# A minibinder for an HNH nuclease domain-containing protein

Target, an HNH nuclease domain-containing protein: MKPKKLNTTLLWKQFEDFLYPQLGFSITDRAVYHHLIRHSRLDGKLELHFSIPWLARGIGISTGPVRESVRRLIAIGVLRLIHRSKSGHIVEVRLPDEIRAARPGALSPPASRSANPPVNLEELDFLKTRALRQSIHLRERGHCFYCLRRTDARIQVLDHVEPRAKGGGNSYRNLVSSCLECNSLKGERSAPDFLRWLFRDRRLTASEMHAGLRALEALAAGKLPPPVQHPDTPLGAPNSKTVPHAPAKPPLPLVTRHYSLNPLPHRGRPRGSRSGR

Starting binder, 94 residues: MTKKEIYQEYFNMVLDFIYEVDGDNLEELDDLEKRYRQILRAERFVKRAIKEAFAEKDDNLENVIDKLIELMFIIEDFVEEYEDKIEEAKYRQQ

Predicted structure:
Amino acid sequence: MKPKKLNTTLLWKQFEDFLYPQLGFSITDRAVYHHLIRHSRLDGKLELHFSIPWLARGIGISTGPVRESVRRLIAIGVLRLIHRSKSGHIVEVRLPDEIRAARPGALSPPASRSANPPVNLEELDFLKTRALRQSIHLRERGHCFYCLRRTDARIQVLDHVEPRAKGGGNSYRNLVSSCLECNSLKGERSAPDFLRWLFRDRRLTASEMHAGLRALEALAAGKLPPPVQHPDTPLGAPNSKTVPHAPAKPPLPLVTRHYSLNPLPHRGRPRGSRSGR
Amino acid sequence: MTKKEIYQEYFNMVLDFIYEVDGDNLEELDDLEKRYRQILRAERFVKRAIKEAFAEKDDNLENVIDKLIELMFIIEDFVEEYEDKIEEAKYRQQ
């Protein structure tokens, strides 16, 4: 109750001068945050219960971008997710000083660094959380590592360069962003063999295949780190060590597929053919 | 049929369903609710398949398990998306 007096003039200056540029807020992120602040902190509440459709209507944007923004704001510590259900989200809405205190790397005194080891990219399991998985997709800039087509963010996947059956791990050196088609076609093939297969199947040019082979070497050597927030790295700083593997020219077309699934069968009788409908 | 082939077939079935949902442009409440129930069924199916595949304790299944887990993440995102679509469709009917 007692800390309900806000200096709104100071807060607005903090939003514009420090929060938005340092955390790289998009226009959508700003609209979402403003609306959540209006219905929480400006009403003397730390928390808010809301649905994505309610929020989207309140700011005049479709639900897809708003959902992505809320997920991003949670991932970077602007919001703290308390609970999620069919009825919506319950979040703590943080002010700039509270965001600084809650973020990894917000406090980096020398004793804290020695007592609390910093994030080591080499020790991370990149499948562990949505944020870690997203960092690999961001490294590839929304393109399939193999066929170089833009991926659909709703159905993109991570692929193990060295399959787990052959001892591959969940390190950033062994995970790439892939489209579902390449993930399925590659199966258990090695990544170099799959790139050569894509070339033979006329889905890659020779230049693209060789660029992919060089990217695999760079990946294994640790030269392609994903943009994970390090305790000493300011948010929104460019990741100068990330080398995008992006097409030099439009990739060759993949075969277009259309699938449908009747009600899922009993688990003892698999069914997975587009033509079997 | 080997165990690996069985779980690969489960992967193919879930993959086909994902492509069907991704191709949808449903707006009517009844259609959204019907698809939502199918998405929930697919979620239960893929989670059960993963659990059973782990219980086999078979190293030959590790690759297909990893691929099924990736499809599970996509289906979980579809569940959230369709809950939002249904809420919006109900609001429009008020």
């Amino acid at each position: 109750m007692k800390p309900k007096k806000l200096n709104t003039t100071l807060l607005w200056k903090q939003f514009e001068d420090f929060l938005y540029p340092q955390l790289g807020f998009s226009i959508t992120d700003r609209a979402v945050y403003h609306h959540l602040i209006r219905h929480s902190r400006l009403d003397g509440k730390l928390e808010l219960h809301f649905s994505i459709p309610w929020l989207a209507r309140g700011i005049g944007i479709s639900t897809g971008p708003v959902r992505e923004s809320v997920r991003r704001l949670i991932a970077i510590g602007v919001l703290r997710l308390i609970h999620r259900s069919k009825s919506g989200h319950i979040v703590e809405v943080r002010l700039p000083d509270e965001i600084r205190a809650a973020r990894p790397g917000a406090l980096s005194p020398p004793a804290s660094r020695s007592a609390n080891p910093p994030v080591n990219l080499e020790e991370l399991d990149f499948l562990k959380t949505r944020a870690l998985r997203q960092s690999i997709h961001l490294r590839e800039r929304g393109h399939c590592f193999y066929c170089l087509r833009r991926t659909d963010a709703r159905i993109q996947v991570l692929d193990h360069v060295e399959p787990r059956a052959k001892g591959g791990g969940n390190s950033y050196r062994n995970l790439v962003s892939s489209c579902l088609e390449c993930n399925s076609l590659k199966g258990e093939r090695s990544a170099p063999d799959f790139l050569r297969w894509l070339f033979r199947d006329r889905r890659l040019t020779a230049s693209e295949m060789h660029a992919g082979l060089r990217a695999l070497e760079a990946l294994a050597a640790g030269k392609l780190p994903p943009p994970v927030q390090h305790p000493d790295t300011p948010l929104g700083a460019p990741n100068s060590k990330t080398v995008p593997h992006a097409p030099a020219k439009p990739p060759l077309p993949l075969v277009t597929r259309h699938y449908s699934l009747n009600p899922l069968p009993h688990r003892g009788r698999p069914r997975g053919s587009r033509s079997g409908r | 049929m080997t165990k690996k082939e069985i779980y690969q077939e489960y992967f193919n079935m879930v993959l086909d369903f994902i492509y069907e949902v991704d191709g949808d442009n449903l707006e009517e409440l009844d259609d959204l609710e019907k698809r939502y129930r199918q998405i929930l069924r697919a979620e239960r199916f893929v989670k059960r398949a993963i659990k059973e595949a782990f219980a086999e304790k078979d190293d030959n299944l590790e690759n297909v398990i990893d691929k099924l887990i990736e499809l599970m993440f996509i289906i979980e995102d579809f569940v959230e998306e369709y809950e939002d679509k249904i809420e919006e469709a109900k609001y429009r009917q008020q």

The binder's helix 3 runs from target Arg164 and Glu188, past a strand bearing Val157 and Leu158, to a basic surface that includes Arg67, Arg71, Arg84 and Arg130. Helix 1 lies alongside, near target Ile155 and Leu180.

All structures and effects on binding here are computed rather than measured, with a model scoring each interface. Each candidate makes one mutation in the template, the best design so far.

## The basic surface and neighbouring helix 1

Binder Asp77, in helix 3, forms salt bridges with target Arg71 and Arg130. What does Asp77→Pro do?

Prediction: The candidate is far inferior by the score, and the model cannot place it reliably. Proline removes the charge and lacks the backbone NH used in helical hydrogen bonding, so both the ion pairs and the helix may suffer.

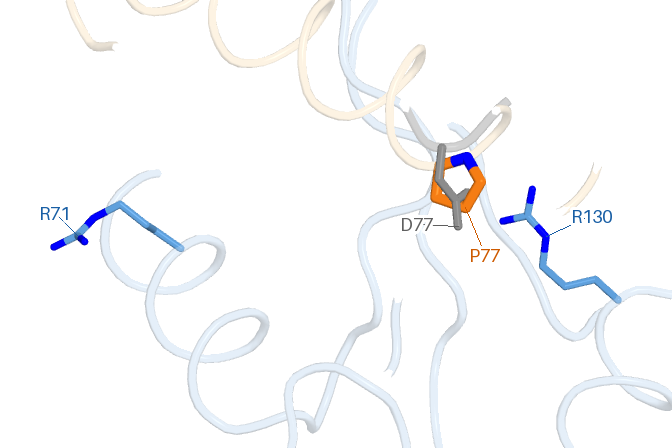
Asp77→Pro beside target Arg71 and Arg130, with the old side chain gray, the new one orange and target residues blue. Throughout, dashed lines are the polar contacts of just the one model drawn; only those that persist from model to model count as bonds in the text.

Binder Ile18, in helix 1, only grazes target Ile155 and Leu180. How does Ile18→Met fare?

Prediction: It is less likely to bind, by the model, and its position on the target is uncertain. Longer, more flexible methionine may disturb packing that branched isoleucine supports.

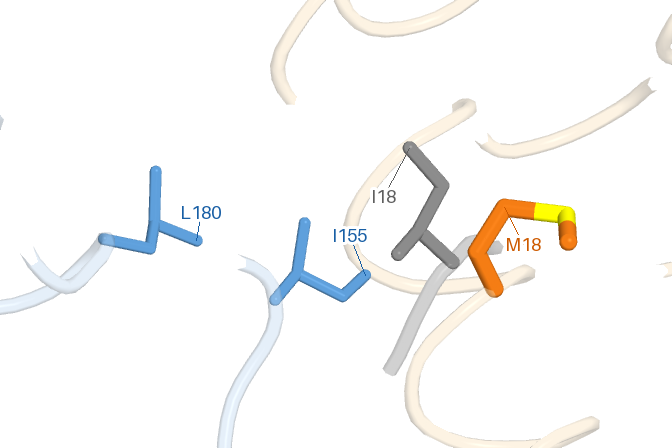
Ile18→Met near target Ile155 and Leu180.

In helix 3, binder Glu81 rests against target Arg67 and pairs with target Arg154. What follows from Glu81→Leu?

Prediction: The result is inferior by the score, with no dependable bound arrangement. Leucine cannot form a salt bridge, which probably makes it a poor partner for these arginines.

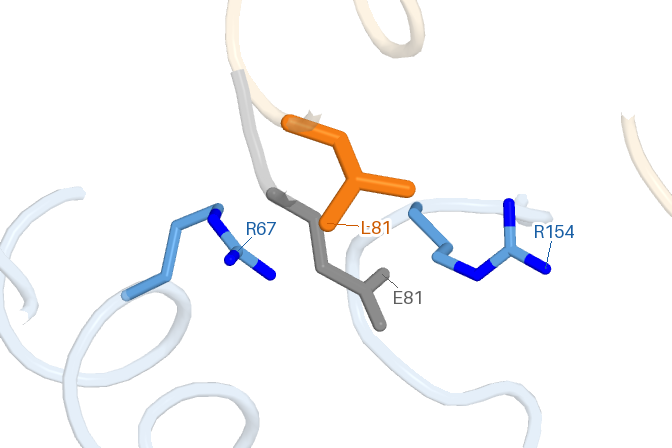
Glu81→Leu with target Arg67 and Arg154.

Binder Glu9, in helix 1, has no consistent contact with the target. What is the effect of Glu9→Thr?

Prediction: The score is essentially level, and the template stays. The binder shifts, but threonine finds no regular partner either, suggesting that this position contributes little.

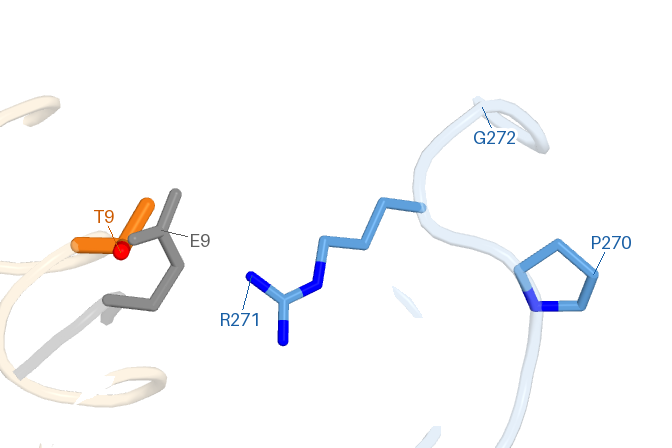
Glu9→Thr with target Pro270, Arg271 and Gly272.

Binder Asn12, a turn further along, also lacks a steady target partner. What about Asn12→Tyr?

Prediction: By the model, binding becomes less likely, and no reliable placement emerges. The contacts do not explain the loss.

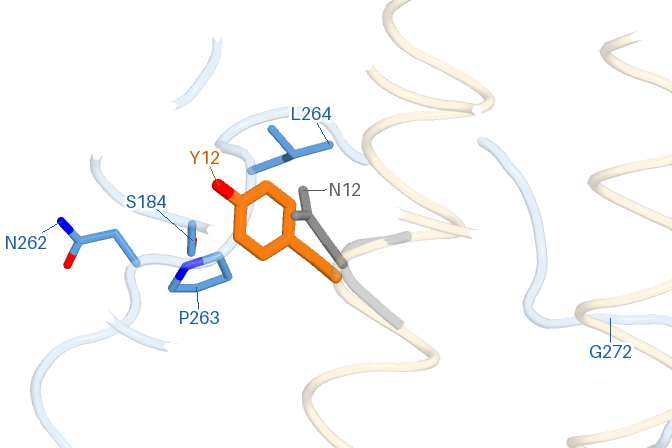
Asn12→Tyr with target Ser184, Asn262, Pro263, Leu264 and Gly272.

Binder Glu80, in helix 3, makes salt bridges to target Arg71 and Arg84 and lies against the latter. How does Glu80→Gln compare?

Prediction: It is much inferior by the score and cannot be positioned with confidence. Glutamine has nearly the same shape but is neutral, so the negative charge is probably what matters.

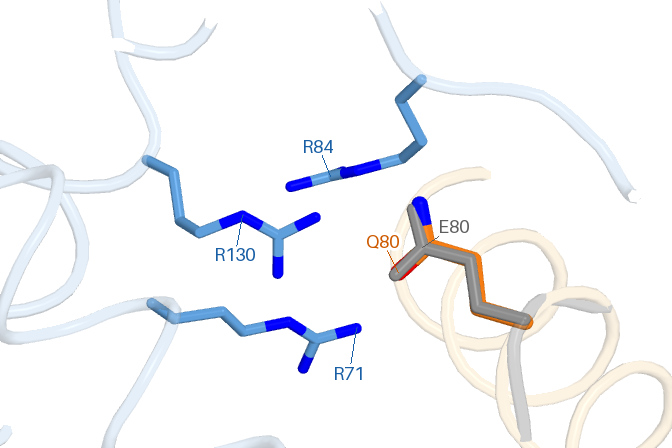
Glu80→Gln, laid onto the template's pose, with target Arg71, Arg84 and Arg130.

## The target's strand and the surface around Ser184

Binder Glu62, early in helix 3, brushes target Arg164 and Ala165. What comes of Glu62→Tyr?

Prediction: The candidate is superior by the score and becomes the template. The binder moves, and its Tyr62 only skims target Ala165. An aromatic ring may suit this loop, but such light contact leaves the gain largely unexplained.

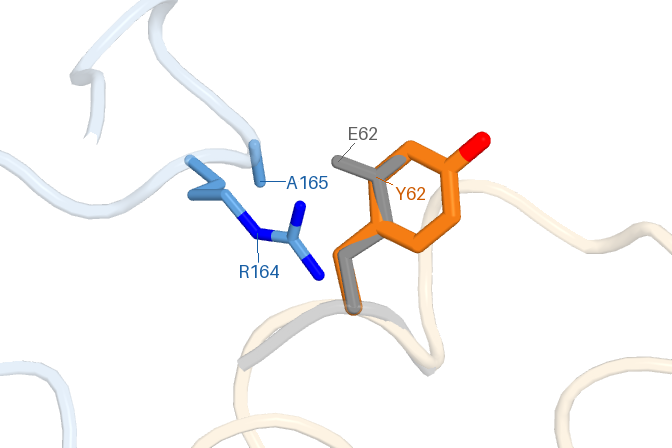
Glu62→Tyr beside target Arg164 and Ala165.

In this template, binder Lys67 in helix 3 hydrogen-bonds to the backbone of target Asn183 and lies against target Gly187. What does Lys67→Thr bring?

Prediction: The model rates it less likely to bind. In the shifted complex, threonine scarcely reaches target Asn183, and binder Tyr19 leaves target Leu180. Lysine's length probably helps span the gap.

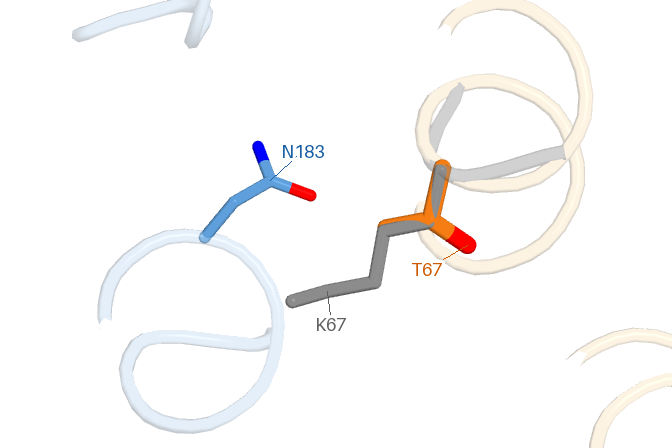
Lys67→Thr near target Asn183, with the old binder laid onto the new pose.

Binder Glu70, in helix 3, sits against target Val157 and Leu158 and hydrogen-bonds to the latter's backbone. How does Glu70→Asn turn out?

Prediction: Far superior by the score, this candidate is the new template. Asparagine keeps the hydrogen bond and the contact with target Val157, while the binder shifts and its Lys67 loses the bond to target Asn183. A short, neutral amide can both donate and accept hydrogen bonds, and probably costs less to bury here than a carboxylate.

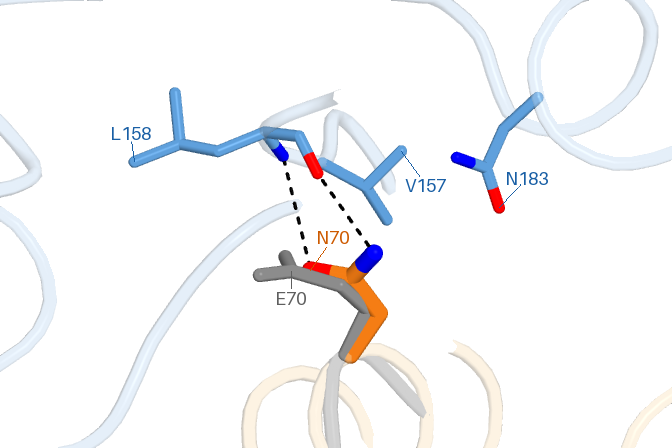
Glu70→Asn with target Val157, Leu158 and Asn183, the old binder laid onto the new pose.

Binder Phe11, in helix 1, makes glancing contact with target Ser184. What happens with Phe11→Tyr?

Prediction: Binding is more likely, by the model, and the mutation is carried forward. Tyrosine hydrogen-bonds to target Ser184, and as the binder resettles, its Asn63 gains a hydrogen bond to the backbone of target Gly187. The added hydroxyl appears to supply a polar anchor while preserving the ring.

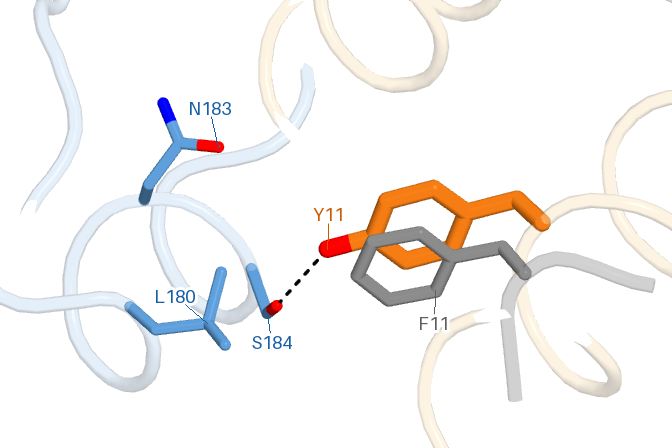
Phe11→Tyr with target Leu180, Asn183 and Ser184.

Besides bonding to target Gly187, binder Asn63 in helix 3 leans on target Glu188. Where does Asn63→Asp lead?

Prediction: This candidate is far less likely to bind, by the model. Aspartate stays against target Glu188, bringing like charges together, and its side chain cannot donate the hydrogen bond. Both effects probably contribute. The binder shifts and its Glu81 leaves target Arg67; new contacts with target Arg84 and Lys86 do not compensate.

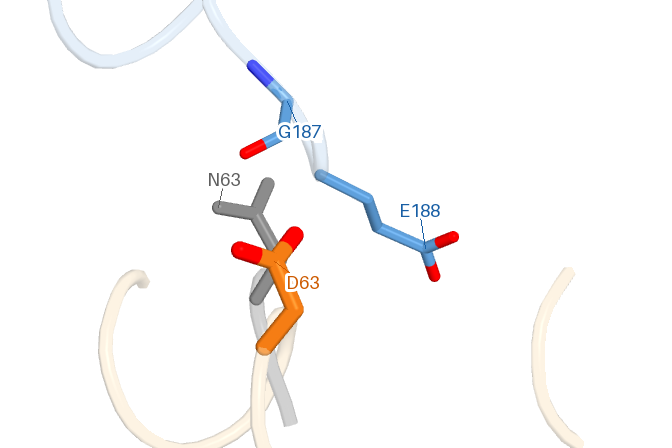
Asn63→Asp beside target Gly187 and Glu188.

## The arginines along the site

Binder Asp77 still pairs with target Arg71 and Arg130. What does Asp77→Thr do?

Prediction: By the score, it is inferior. Threonine only brushes target Arg71 and Arg154 in a shifted complex, and binder Glu80 loses its salt bridge to target Arg84. With proline also unfavorable here, the missing charge is the likely common cause.

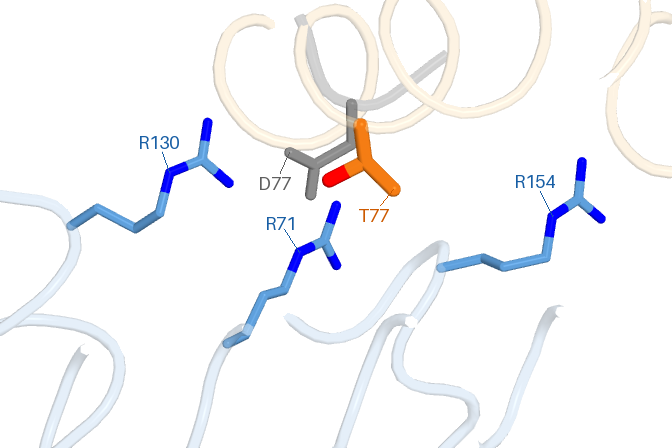
Asp77→Thr with target Arg71, Arg130 and Arg154.

Binder Phe54, in helix 2, lightly touches target Arg164. How does Phe54→Lys fare?

Prediction: It is about as likely to bind, by the model, and is not adopted. Lysine has no consistent target partner, while a shift brings binder Asp84 against target Arg67. The position seems peripheral to the interface.

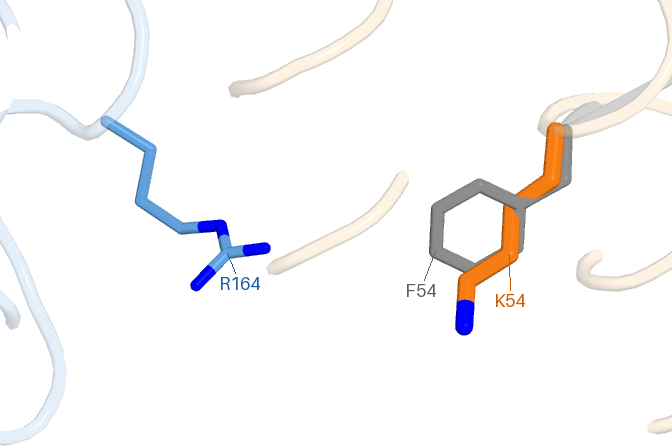
Phe54→Lys near target Arg164.

Binder Phe73, midway along helix 3, lies against target Arg133. What results from Phe73→Val?

Prediction: The score marks it as far inferior. Valine hardly reaches target Arg133, and the binder moves, losing the salt bridge from its Asp77 to target Arg71, the contact of its Glu81 with target Arg67 and the hydrogen bond from its Glu87 to target Ser51. The broad ring probably seats the helix in a way that small valine cannot.

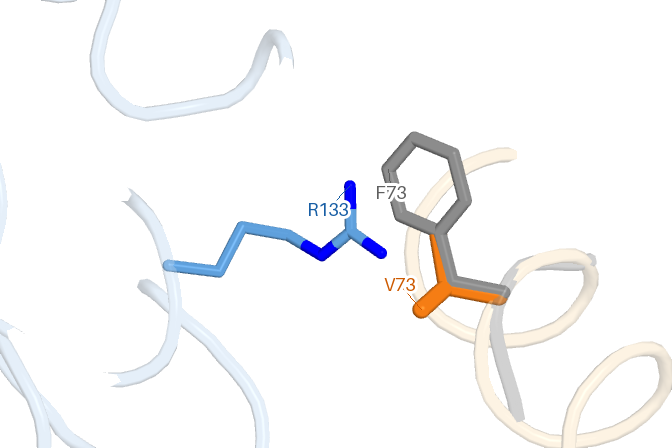
Phe73→Val beside target Arg133, with the old binder laid onto the new pose.

Binder Asp84, late in helix 3, nestles against target Ile52 and Pro53 and pairs with target Arg67. What is the effect of Asp84→Gly?

Prediction: Binding becomes much less likely, by the model. Glycine merely grazes target Ser51. In the altered arrangement, binder Phe78 leaves target Ile155 and binder Glu80 loses its salt bridge to target Arg71. Both the missing carboxylate and glycine's tendency to loosen helices may be responsible.

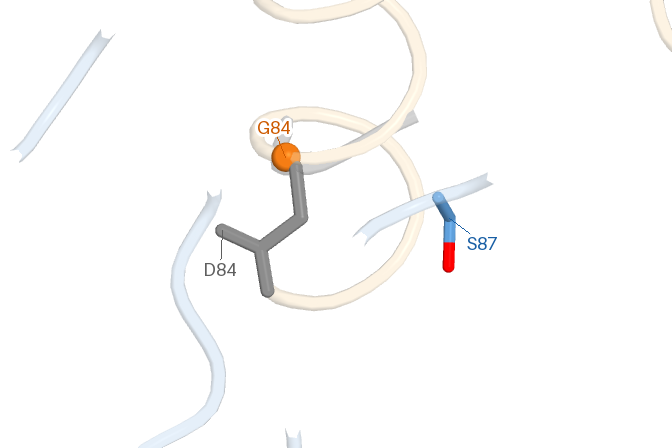
Asp84→Gly near target Ser87, with the old binder laid onto the new pose.

## The whole interface

The best design combines Phe11→Tyr, Glu62→Tyr and Glu70→Asn. It is far superior to the start by the score, and its interface is predicted with confidence.

Final binder: MTKKEIYQEYYNMVLDFIYEVDGDNLEELDDLEKRYRQILRAERFVKRAIKEAFAEKDDNLYNVIDKLINLMFIIEDFVEEYEDKIEEAKYRQQ

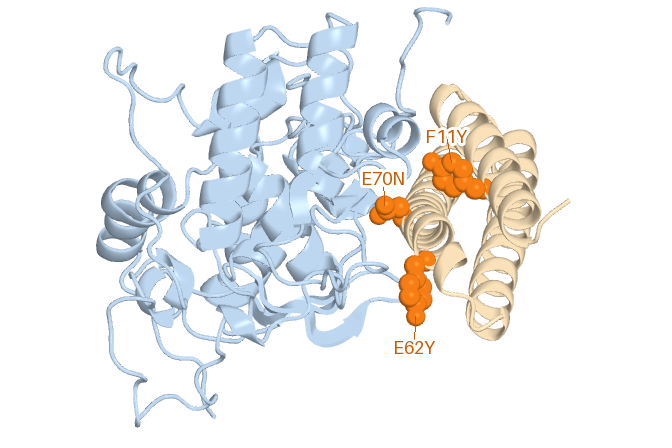
The final complex, with the target pale blue, the binder pale orange and the side chains changed from the start as orange spheres.

The predictions favor an acidic helix face opposite the target's arginines. Binder Asp77, Glu80, Glu81 and Asp84 form salt bridges there, and every uncharged replacement tried is inferior by the score. They also favor a large ring at binder position 73, against target Arg133.

Toward the other end of the site, the model prefers neutral side chains that make hydrogen bonds: binder Asn70 and Asn63 to the backbones of target Leu158 and Gly187, and binder Tyr11 to target Ser184. Binder Tyr62 rests on target Arg164 and Ala165 in the final complex. Binder Leu15, Tyr19, Ile74 and Phe78 cover the nonpolar patch around target Ile155 and Leu180, though no candidate tests them.

In the binder, the predictions argue against an acid at position 63 or 70, proline or glycine in place of the aspartates at 77 and 84, and shortening Lys67 to threonine. Positions with little target contact also need care: the mutations at 9 and 54 are tolerated, but methionine at 18 and tyrosine at 12 both lower the predicted likelihood of binding.